# Mutations in a helical minibinder against MoaE

The binder covers a surface of molybdenum cofactor biosynthesis protein MoaE, from a Vulcanimicrobiota bacterium, where strands run beside helices and loops. This surface mixes exposed aromatic rings and backbone groups with charged side chains. The binder has 64 residues and meets it with two helices.

Target sequence: MICEIVREAIDVRAIEASVLAPSCGGIVSFCGVVRERADDGREVEGLYYEAHEGMARASFMAIAEEVRATMPEVRLAIVHRVGALSIGEVAVAVVAAAPHRAEAFAAARFAIDALKERSPIWKQERYCDGERVWVENRCSGERQ

Starting binder: MTLRQELKVLQSKLAVIEAHYERNKRLRAQAGGALAQLFKENMQFLAPSIAEVRRQIREVKAKL

Predicted starting complex, target first:
């Protein structure tokens, strides 16, 4: 299990290699990538992520333990980048490896949904016109 | 950045942190054991962050 907050670019291939084991026949990677537009259509030049790093890692560890308790053959990594990110950069990688694809998909989906709901991570949208606005780190379709 | 721009940024930060605090409160009420404890710890961390952002907002408003 890998649970990290990083400031440098996420090397997804390196994470996949570290998560795989000879027992694994399936691997699923989710990458949250910085898009050129916010959900309201405004053009962004980038995002800035802030976290309480200690509590964020503790949150990822709790998620990983929930996965281990229900799917003990899954190997999991959760890595979130903080600081300024440009369009196309990976903000978060969730990698799940398992003997078969069903658990790999289930674990990756659970982990990304849980971290977006629970983890003390915030993002600042930085618009092309110079305006900056903090927004929740939830998926747009889940905001209320 | 102007003072009015700074105020808008701080107000958006406060809204996000407060929403996160309230979400952890609900999650704690629904959870048990170690998970409920994690949500409680998140709330304990977030409370002083909320107070600090509120203080910064008051400080900026006093300069307008």
């Amino acid at each position: 299990m890998i649970c990290e907050i990083v400031r440098e670019a996420i090397d997804v291939r390196a994470i996949e290699a570290s998560v795989l084991a000879p027992s694994c026949g399936g691997i699923v990677s989710f990458c949250g990538v910085v898009r050129e537009r916010a959900d309201d259509g405004r053009e962004v030049e980038g995002l800035y992520y802030e976290a309480h790093e200690g509590m964020a890692r503790a949150s990822f560890m709790a998620i990983a333990e929930e996965v281990r308790a229900t799917m003990p053959e899954v190997r999991l990594a959760i890595v979130h980048r903080v600081g300024a990110l440009s369009i196309g950069e990976v903000a978060v990688a969730v990698v799940a490896a398992a003997p078969h694809r069903a658990e790999a998909f289930a674990a990756a989906r659970f982990a990304i949904d849980a971290l977006k709901e629970r983890s003390p991570i915030w993002k600042q949208e930085r618009y092309c016109d110079g305006e900056r606005v903090w927004v929740e780190n939830r998926c747009s379709g889940e905001r209320q | 950045m102007t003072l009015r721009q700074e105020l808008k940024v701080l107000q958006s930060k406060l809204a996000v942190i407060e929403a996160h605090y309230e979400r952890n409160k609900r999650l704690r009420a629904q959870a048990g054991g170690a998970l409920a404890q994690l949500f409680k710890e998140n709330m304990q961390f977030l409370a002083p962050s909320i107070a600090e952002v509120r203080r910064q907002i008051r400080e900026v408003k006093a300069k307008l």

All structures and binding effects described here come from computation, not experiment. Each mutant is built on and compared with the baseline, the best design up to that point. Its mutations arrive together, so their individual contributions can only be inferred. Binder residues discussed here are numbered below 50, and target residues from 50 upward.

## Mutant 1

A19K + H20N + R23K + F39N is predicted to bind worse than the starting design. In binder helix 1, His20 donates or accepts backbone hydrogen bonds at target Arg118 and Ser119, whereas the shorter Asn20 only grazes the area. Lys23 gains a backbone bond to target Glu117 but lacks the arginine's salt bridges. In helix 2, Asn39 loses the phenylalanine's contact with target Arg118. These losses apparently outweigh closer packing of Lys19 against Glu136.

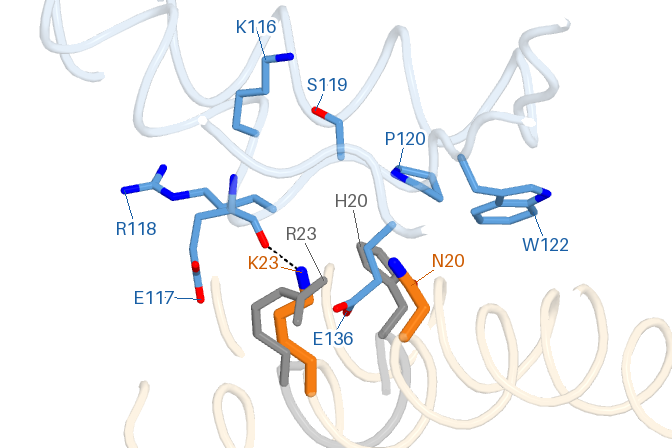
R23K and H20N near target Glu117, Arg118, Ser119 and Glu136, with old side chains gray, new ones orange and target residues blue. In every panel, a dashed line is a polar contact in that particular model; the text goes by what most predictions agree on, which may be fewer bonds.

## Mutant 2

With I17V + L27W + L38V + F39V, the modelled interaction gets much weaker. Binder Val17 still meets target Trp122, and Trp27 lies against Glu117 and Arg118. In helix 2, however, Val38 no longer reaches target Ala58 and Val39 leaves Arg118, while binder Arg23 loses Glu117. The smaller side chains probably cover the target's helices less well, despite new contacts from binder Ala34 and Leu35.

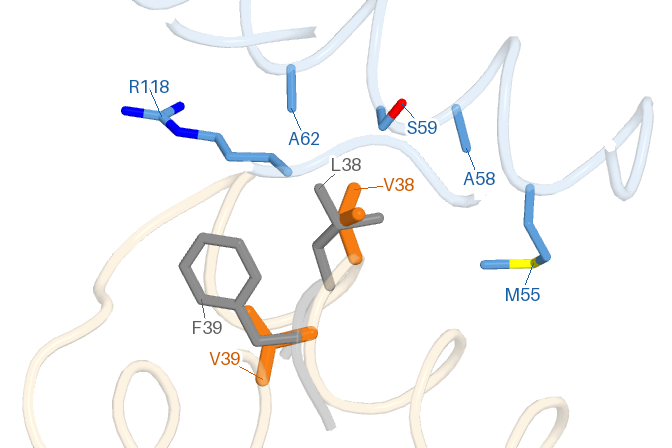
L38V and F39V beside target Ala58, Ser59 and Arg118.

## Mutant 3

S12D + R23G + N24M + L35F is predicted to be highly damaging, and the binder cannot be placed reliably. Binder Ser12 normally fits against target Val133 and hydrogen-bonds to the Trp134 backbone, a close setting that may not suit a charged aspartate. Gly23 could also loosen helix 1. The replaced Asn24 and Leu35 make only marginal contact in the baseline.

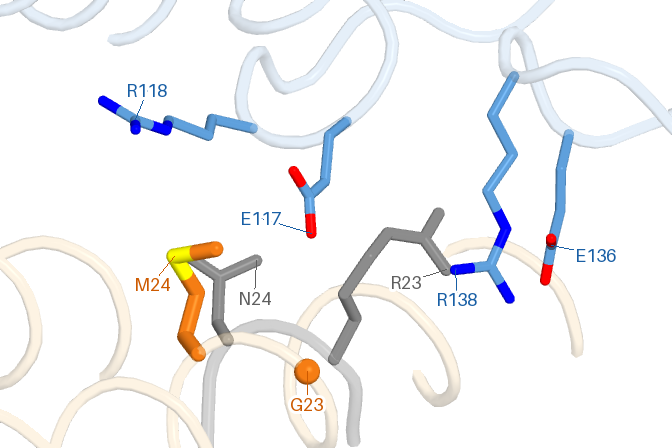
R23G and N24M with target Glu117, Arg118, Glu136 and Arg138.

## Mutant 4

V9T + H20R + N42M + Q44E is predicted to be advantageous and becomes the baseline. Binder Thr9 keeps the valine's contact with target Arg132 and adds a hydrogen bond to its backbone. Arg20 bonds to the backbone of target Lys116, Glu117 and Arg118, plausibly because guanidinium pairs well with carbonyls exposed at a helix end. Met42 turns a glancing contact into packing against target Met55, Ser59 and Pro120. Glu44 stays outside the interface.

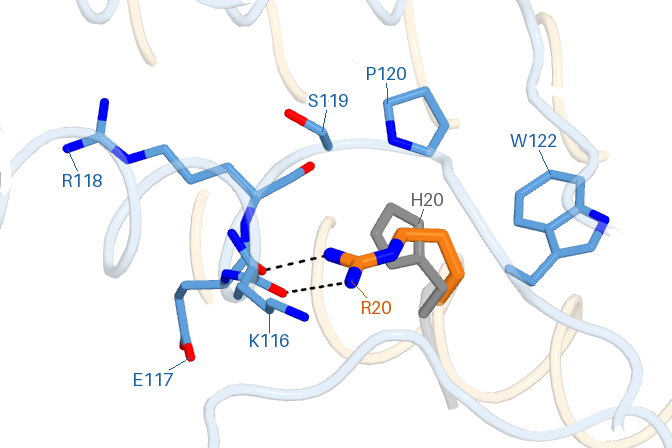
H20R beside target Lys116, Glu117, Arg118 and Ser119.

## Mutant 5

The mutant V16H + I17V + L35R + L38Y is predicted to bind far worse, with no dependable binding geometry. In the baseline, binder Val16 nestles among target Trp122, Trp134, Val135 and Glu136, where a larger, polar histidine probably fits poorly. Val17 offers Trp122 less surface, Tyr38 adds bulk against Ala58 and Ser59, and Arg35 brings positive charge near Arg118.

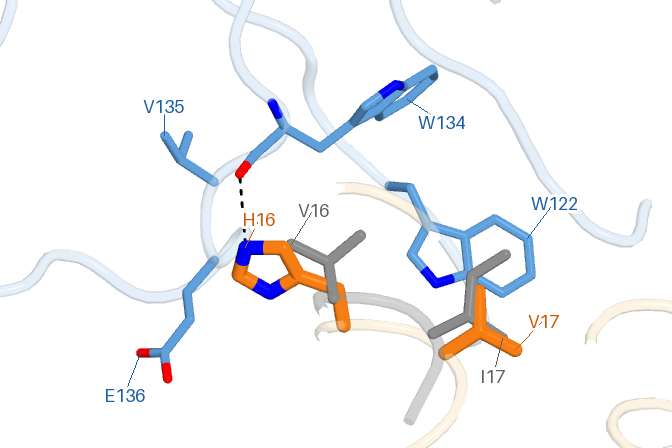
V16H and I17V with target Trp122, Trp134, Val135 and Glu136.

## Mutant 6

M1Q + I17F + R23A + N24A makes the modelled interaction stronger, and all four mutations are carried forward. Binder Phe17 presents an aromatic ring to target Trp122 in place of isoleucine. Gln1, Ala23 and Ala24 make no stable contact, so the Arg23 salt bridge to target Glu117 proves dispensable here. Binder Arg20 exchanges its Lys116 backbone bond for a salt bridge to Glu136. The alanines may also help by favoring helix formation.

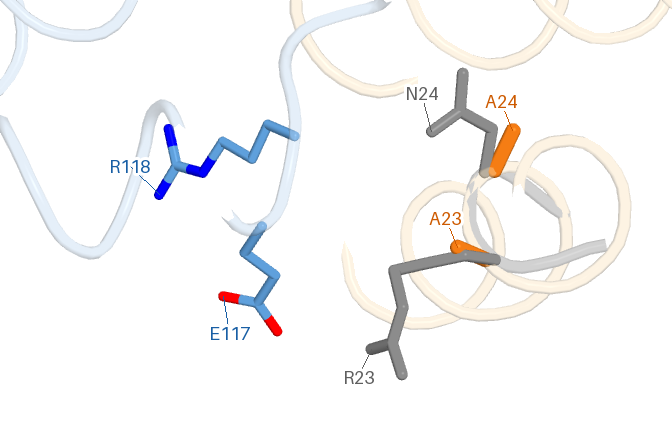
R23A and N24A facing target Glu117 and Arg118.

## Mutant 7

For K13E + L35Y + L38I + F45W, the prediction is much worse binding and an uncertain placement. Binder Lys13 lies along target Trp134 and pairs with Glu50, so reversing its charge would turn attraction into repulsion. The helix 2 mutations also reshape the face that covers target His52, Met55, Ala58 and Ser59.

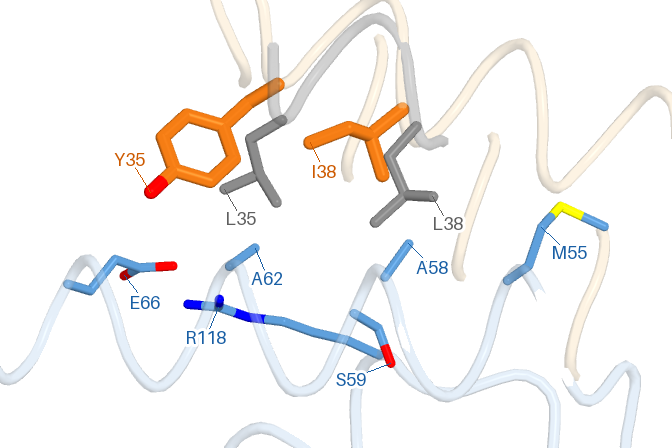
L38I and L35Y overlaid on the baseline pose, near target Met55, Ala58, Ser59 and Arg118.

## Mutant 8

S12D + R20F + R26N + E41V is predicted to be severely damaging and yields no trustworthy complex. Binder Phe20 cannot reproduce the arginine's backbone bonds or its salt bridge to target Glu136. Asp12 is shared with mutant 3, which strengthens the suspicion that charge is unwelcome beside Val133 and Trp134. Removing Arg26 from the vicinity of target Arg138 does not rescue the design.

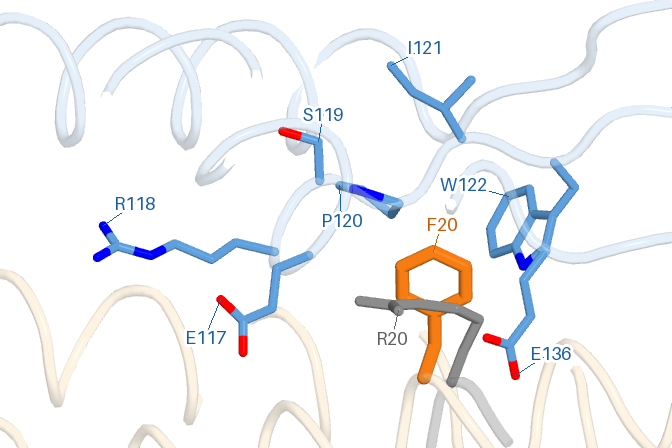
R20F among target Glu117, Arg118, Pro120 and Glu136.

## Mutant 9

The modelled interaction weakens sharply with F17V + R20L + R26M + F45W. Binder Val17 falls short of target Trp122. Leu20 and Trp45 both reach that ring instead, but Leu20 gives up the arginine's polar contacts, and Met26 touches nothing consistently. Covering Trp122 from other positions does not appear to compensate.

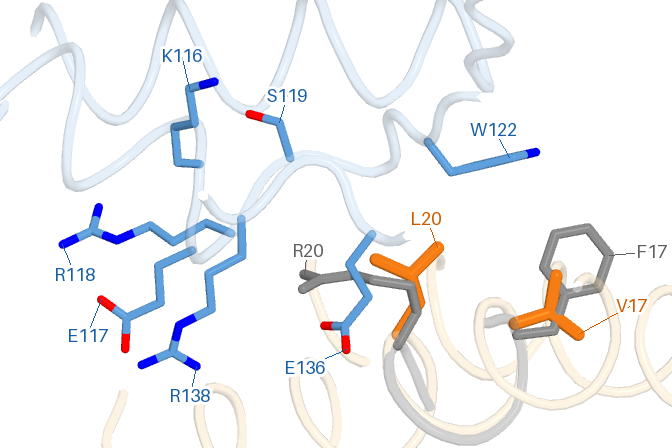
R20L and F17V around target Glu117, Arg118, Trp122 and Glu136.

## Mutant 10

T2S + K8R + A15R + R20Y is predicted to be tolerated, binding about as well as the baseline, which is retained. Binder Tyr20 lies against target Pro120, Ile121, Trp122 and Glu136 and hydrogen-bonds to the backbone of Ile121 and Asn137. These contacts may substitute for those of arginine, as may a new salt bridge from binder Arg26 to Glu117. Arg8 preserves the pairing with target Glu131, while Ser2 and Arg15 remain unengaged.

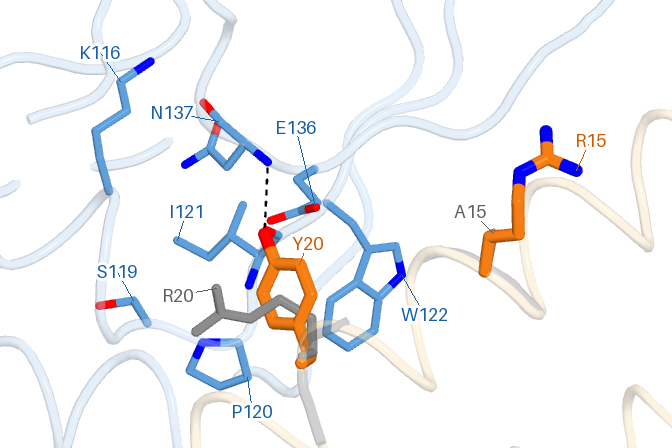
R20Y and A15R with target Pro120, Ile121, Trp122, Glu136 and Asn137.

## Mutant 11

K13F + R20M + L27F + E41D is predicted to bind much worse, leaving the binder's position unresolved. Binder Phe13 and Met20 cannot form the salt bridges to target Glu50 and Glu136, which probably leaves helix 1 poorly anchored. Phe27 also alters the contact with Glu117 and Arg118, whereas position 41 is peripheral.

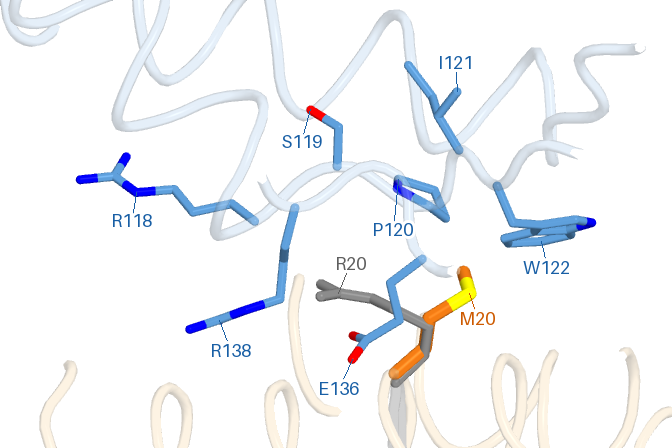
R20M overlaid on the baseline pose, near target Arg118, Pro120, Trp122 and Glu136.

## Mutant 12

A large loss of predicted binding follows S12L + L27G + L38P + F39Y, and no convincing arrangement emerges. Binder Leu12 lacks the hydroxyl that bonds to the target's Trp134 backbone, and Gly27 has no side chain to cover Glu117 and Arg118. Pro38 probably distorts helix 2, obscuring any effect of the neighboring Tyr39.

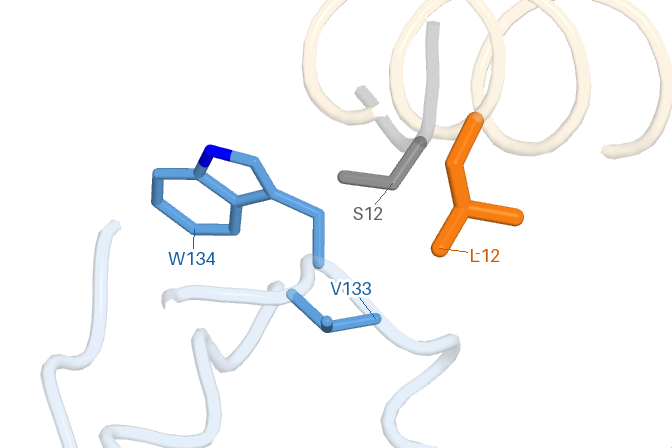
S12L beside target Val133 and Trp134.

## Mutant 13

K8M + S12T + L27A + F39T is predicted to be strongly damaging. Binder Thr12 keeps the serine's contacts, including the backbone bond, while Met8 trades the Glu131 salt bridge for packing. Ala27 and Thr39 both lose target Arg118, and binder Arg20 shifts away from its bonds to Glu117 and Glu136. Uncovering Arg118 is a plausible cause, although no mutation is isolated.

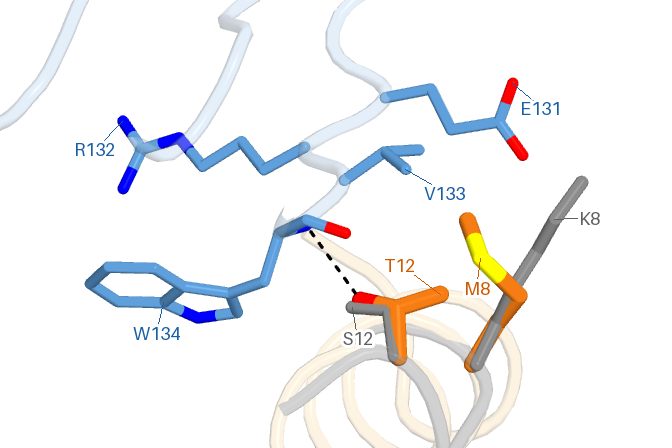
S12T and K8M along target Glu131, Arg132, Val133 and Trp134.

## Mutant 14

With F17I + A19T + R20F + L27K, the binder is predicted to bind worse. Its Ile17 still touches target Trp122, but Thr19 only brushes Glu136. Phe20 rests against Arg118, Ser119 and Pro120 without hydrogen bonding, in contrast to the tyrosine of mutant 10. Lys27 gains a salt bridge to Glu117 but loses Arg118, an exchange that does not appear to make up the deficit.

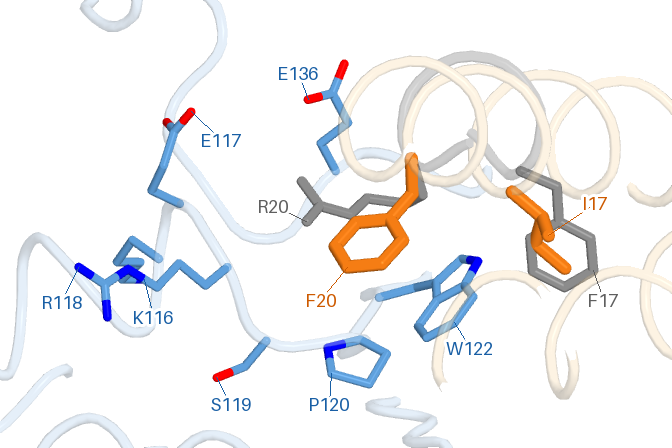
R20F and F17I near target Arg118, Ser119, Pro120 and Trp122.

## Mutant 15

K13Y + L27A + L38M + M42F greatly weakens the modelled interaction, and the docking becomes unreliable. Binder Tyr13 removes the charge that pairs with target Glu50, and Ala27 again shortens a side chain covering Arg118. A rigid Phe42 may fit between target Met55 and Pro120 less easily than methionine, but the model cannot confirm this.

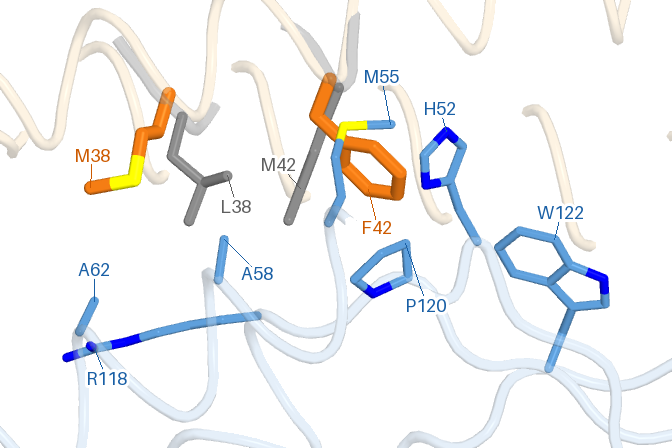
M42F and L38M overlaid on the baseline pose, near target Met55, Ala58 and Pro120.

## Mutant 16

K8R + E41D + L46F + P48R is predicted to bind better and becomes the baseline. Binder Leu46 has no stable contact in the preceding baseline, whereas Phe46 reaches target Pro120 and Trp122, and neighboring Phe45 now meets Trp122 as well. This aromatic cluster is a likely contributor. Arg8 maintains the Glu131 salt bridge, and Asp41 stays marginal. Arg48 makes no contact, but replacing proline may steady helix 2.

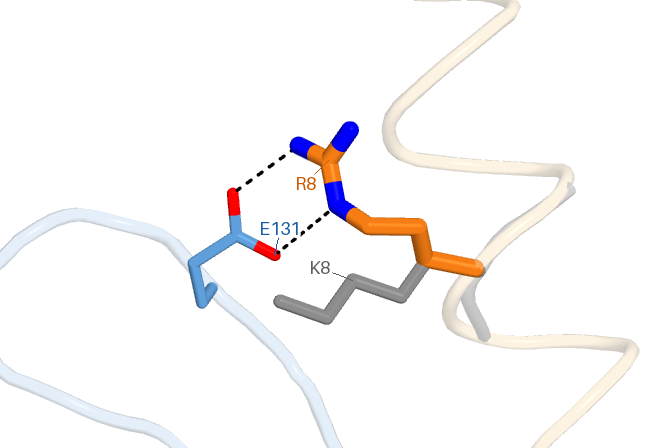
K8R beside target Glu131.

## Mutant 17

Q5D + L27M + D41T + F46N is predicted to be very damaging, with no well-defined complex. Binder Asn46 puts a small polar group where a ring covers target Pro120 and Trp122. Asp5 may be repelled by nearby target Glu131, and Met27 changes the contact with Glu117 and Arg118. The replaced Asp41 only skims Met55.

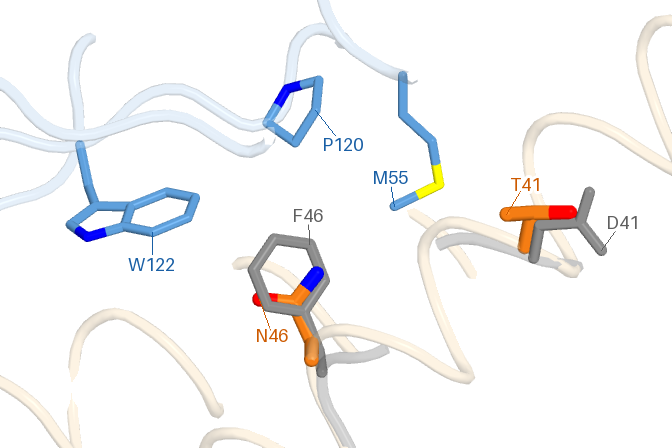
F46N and D41T overlaid on the baseline pose, near target Met55, Pro120 and Trp122.

## Mutant 18

Under V16T + F17Y + F45Q + F46Q, the modelled interaction gets far weaker and the binder's location is uncertain. All four replaced binder residues touch target Trp122, and every replacement is more polar. Thr16 and Tyr17 add hydroxyls, while the glutamines remove aromatic rings, probably dismantling the hydrophobic center of the interface.

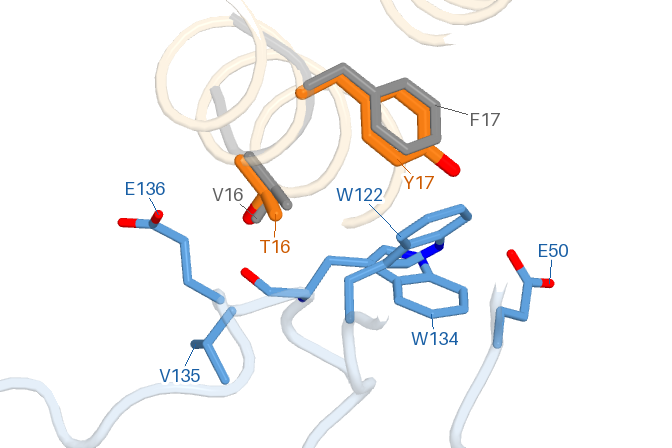
V16T and F17Y overlaid on the baseline pose, near target Trp122, Trp134 and Val135.

## The resulting design and what the target favors

The best design is mutant 16, which also carries the mutations of mutants 4 and 6. It is predicted to bind far better than the starting binder, with a confidently modelled interface.

Final binder: QTLRQELRTLQSKLAVFEARYEAAKRLRAQAGGALAQLFKDMMEFFARSIAEVRRQIREVKAKL

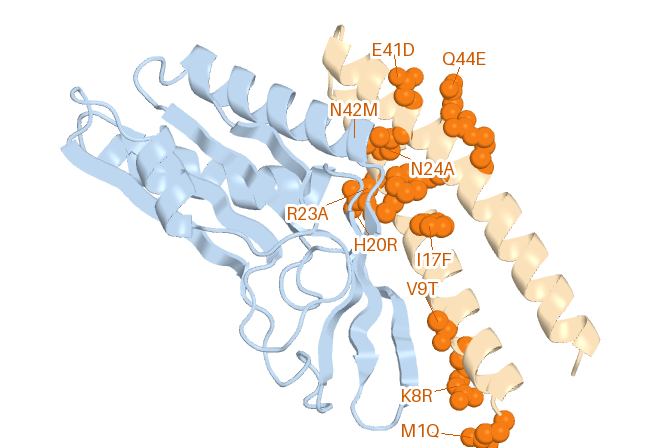
The final complex, with the target pale blue, the binder pale orange and side chains that differ from the start as orange spheres.

The predictions favor hydrophobic cover around target Trp122, supplied by a compact Val16 and phenylalanines at binder positions 17, 45 and 46. Binder Leu38 and Met42 extend this cover over target Met55 and its surroundings, while Leu27 and Phe39 lie against Arg118.

Along the target's strands, the models favor small hydroxyl-bearing residues at binder positions 9 and 12 for backbone hydrogen bonds, with Lys13 paired to Glu50 and a basic residue at 8 paired to Glu131. Position 20 appears to need both reach and hydrogen bonding: arginine is retained, and tyrosine is tolerated in one combination. Alanine suffices at 23 and 24.

The predictions argue against charge or bulk at binder position 12, loss of the positive charge at 13, purely nonpolar residues at 20, shortened side chains at 27 and 39, polar substitutions around target Trp122, and glycine or proline within the binding helices. Because the mutations are tested in groups, these preferences remain inferences.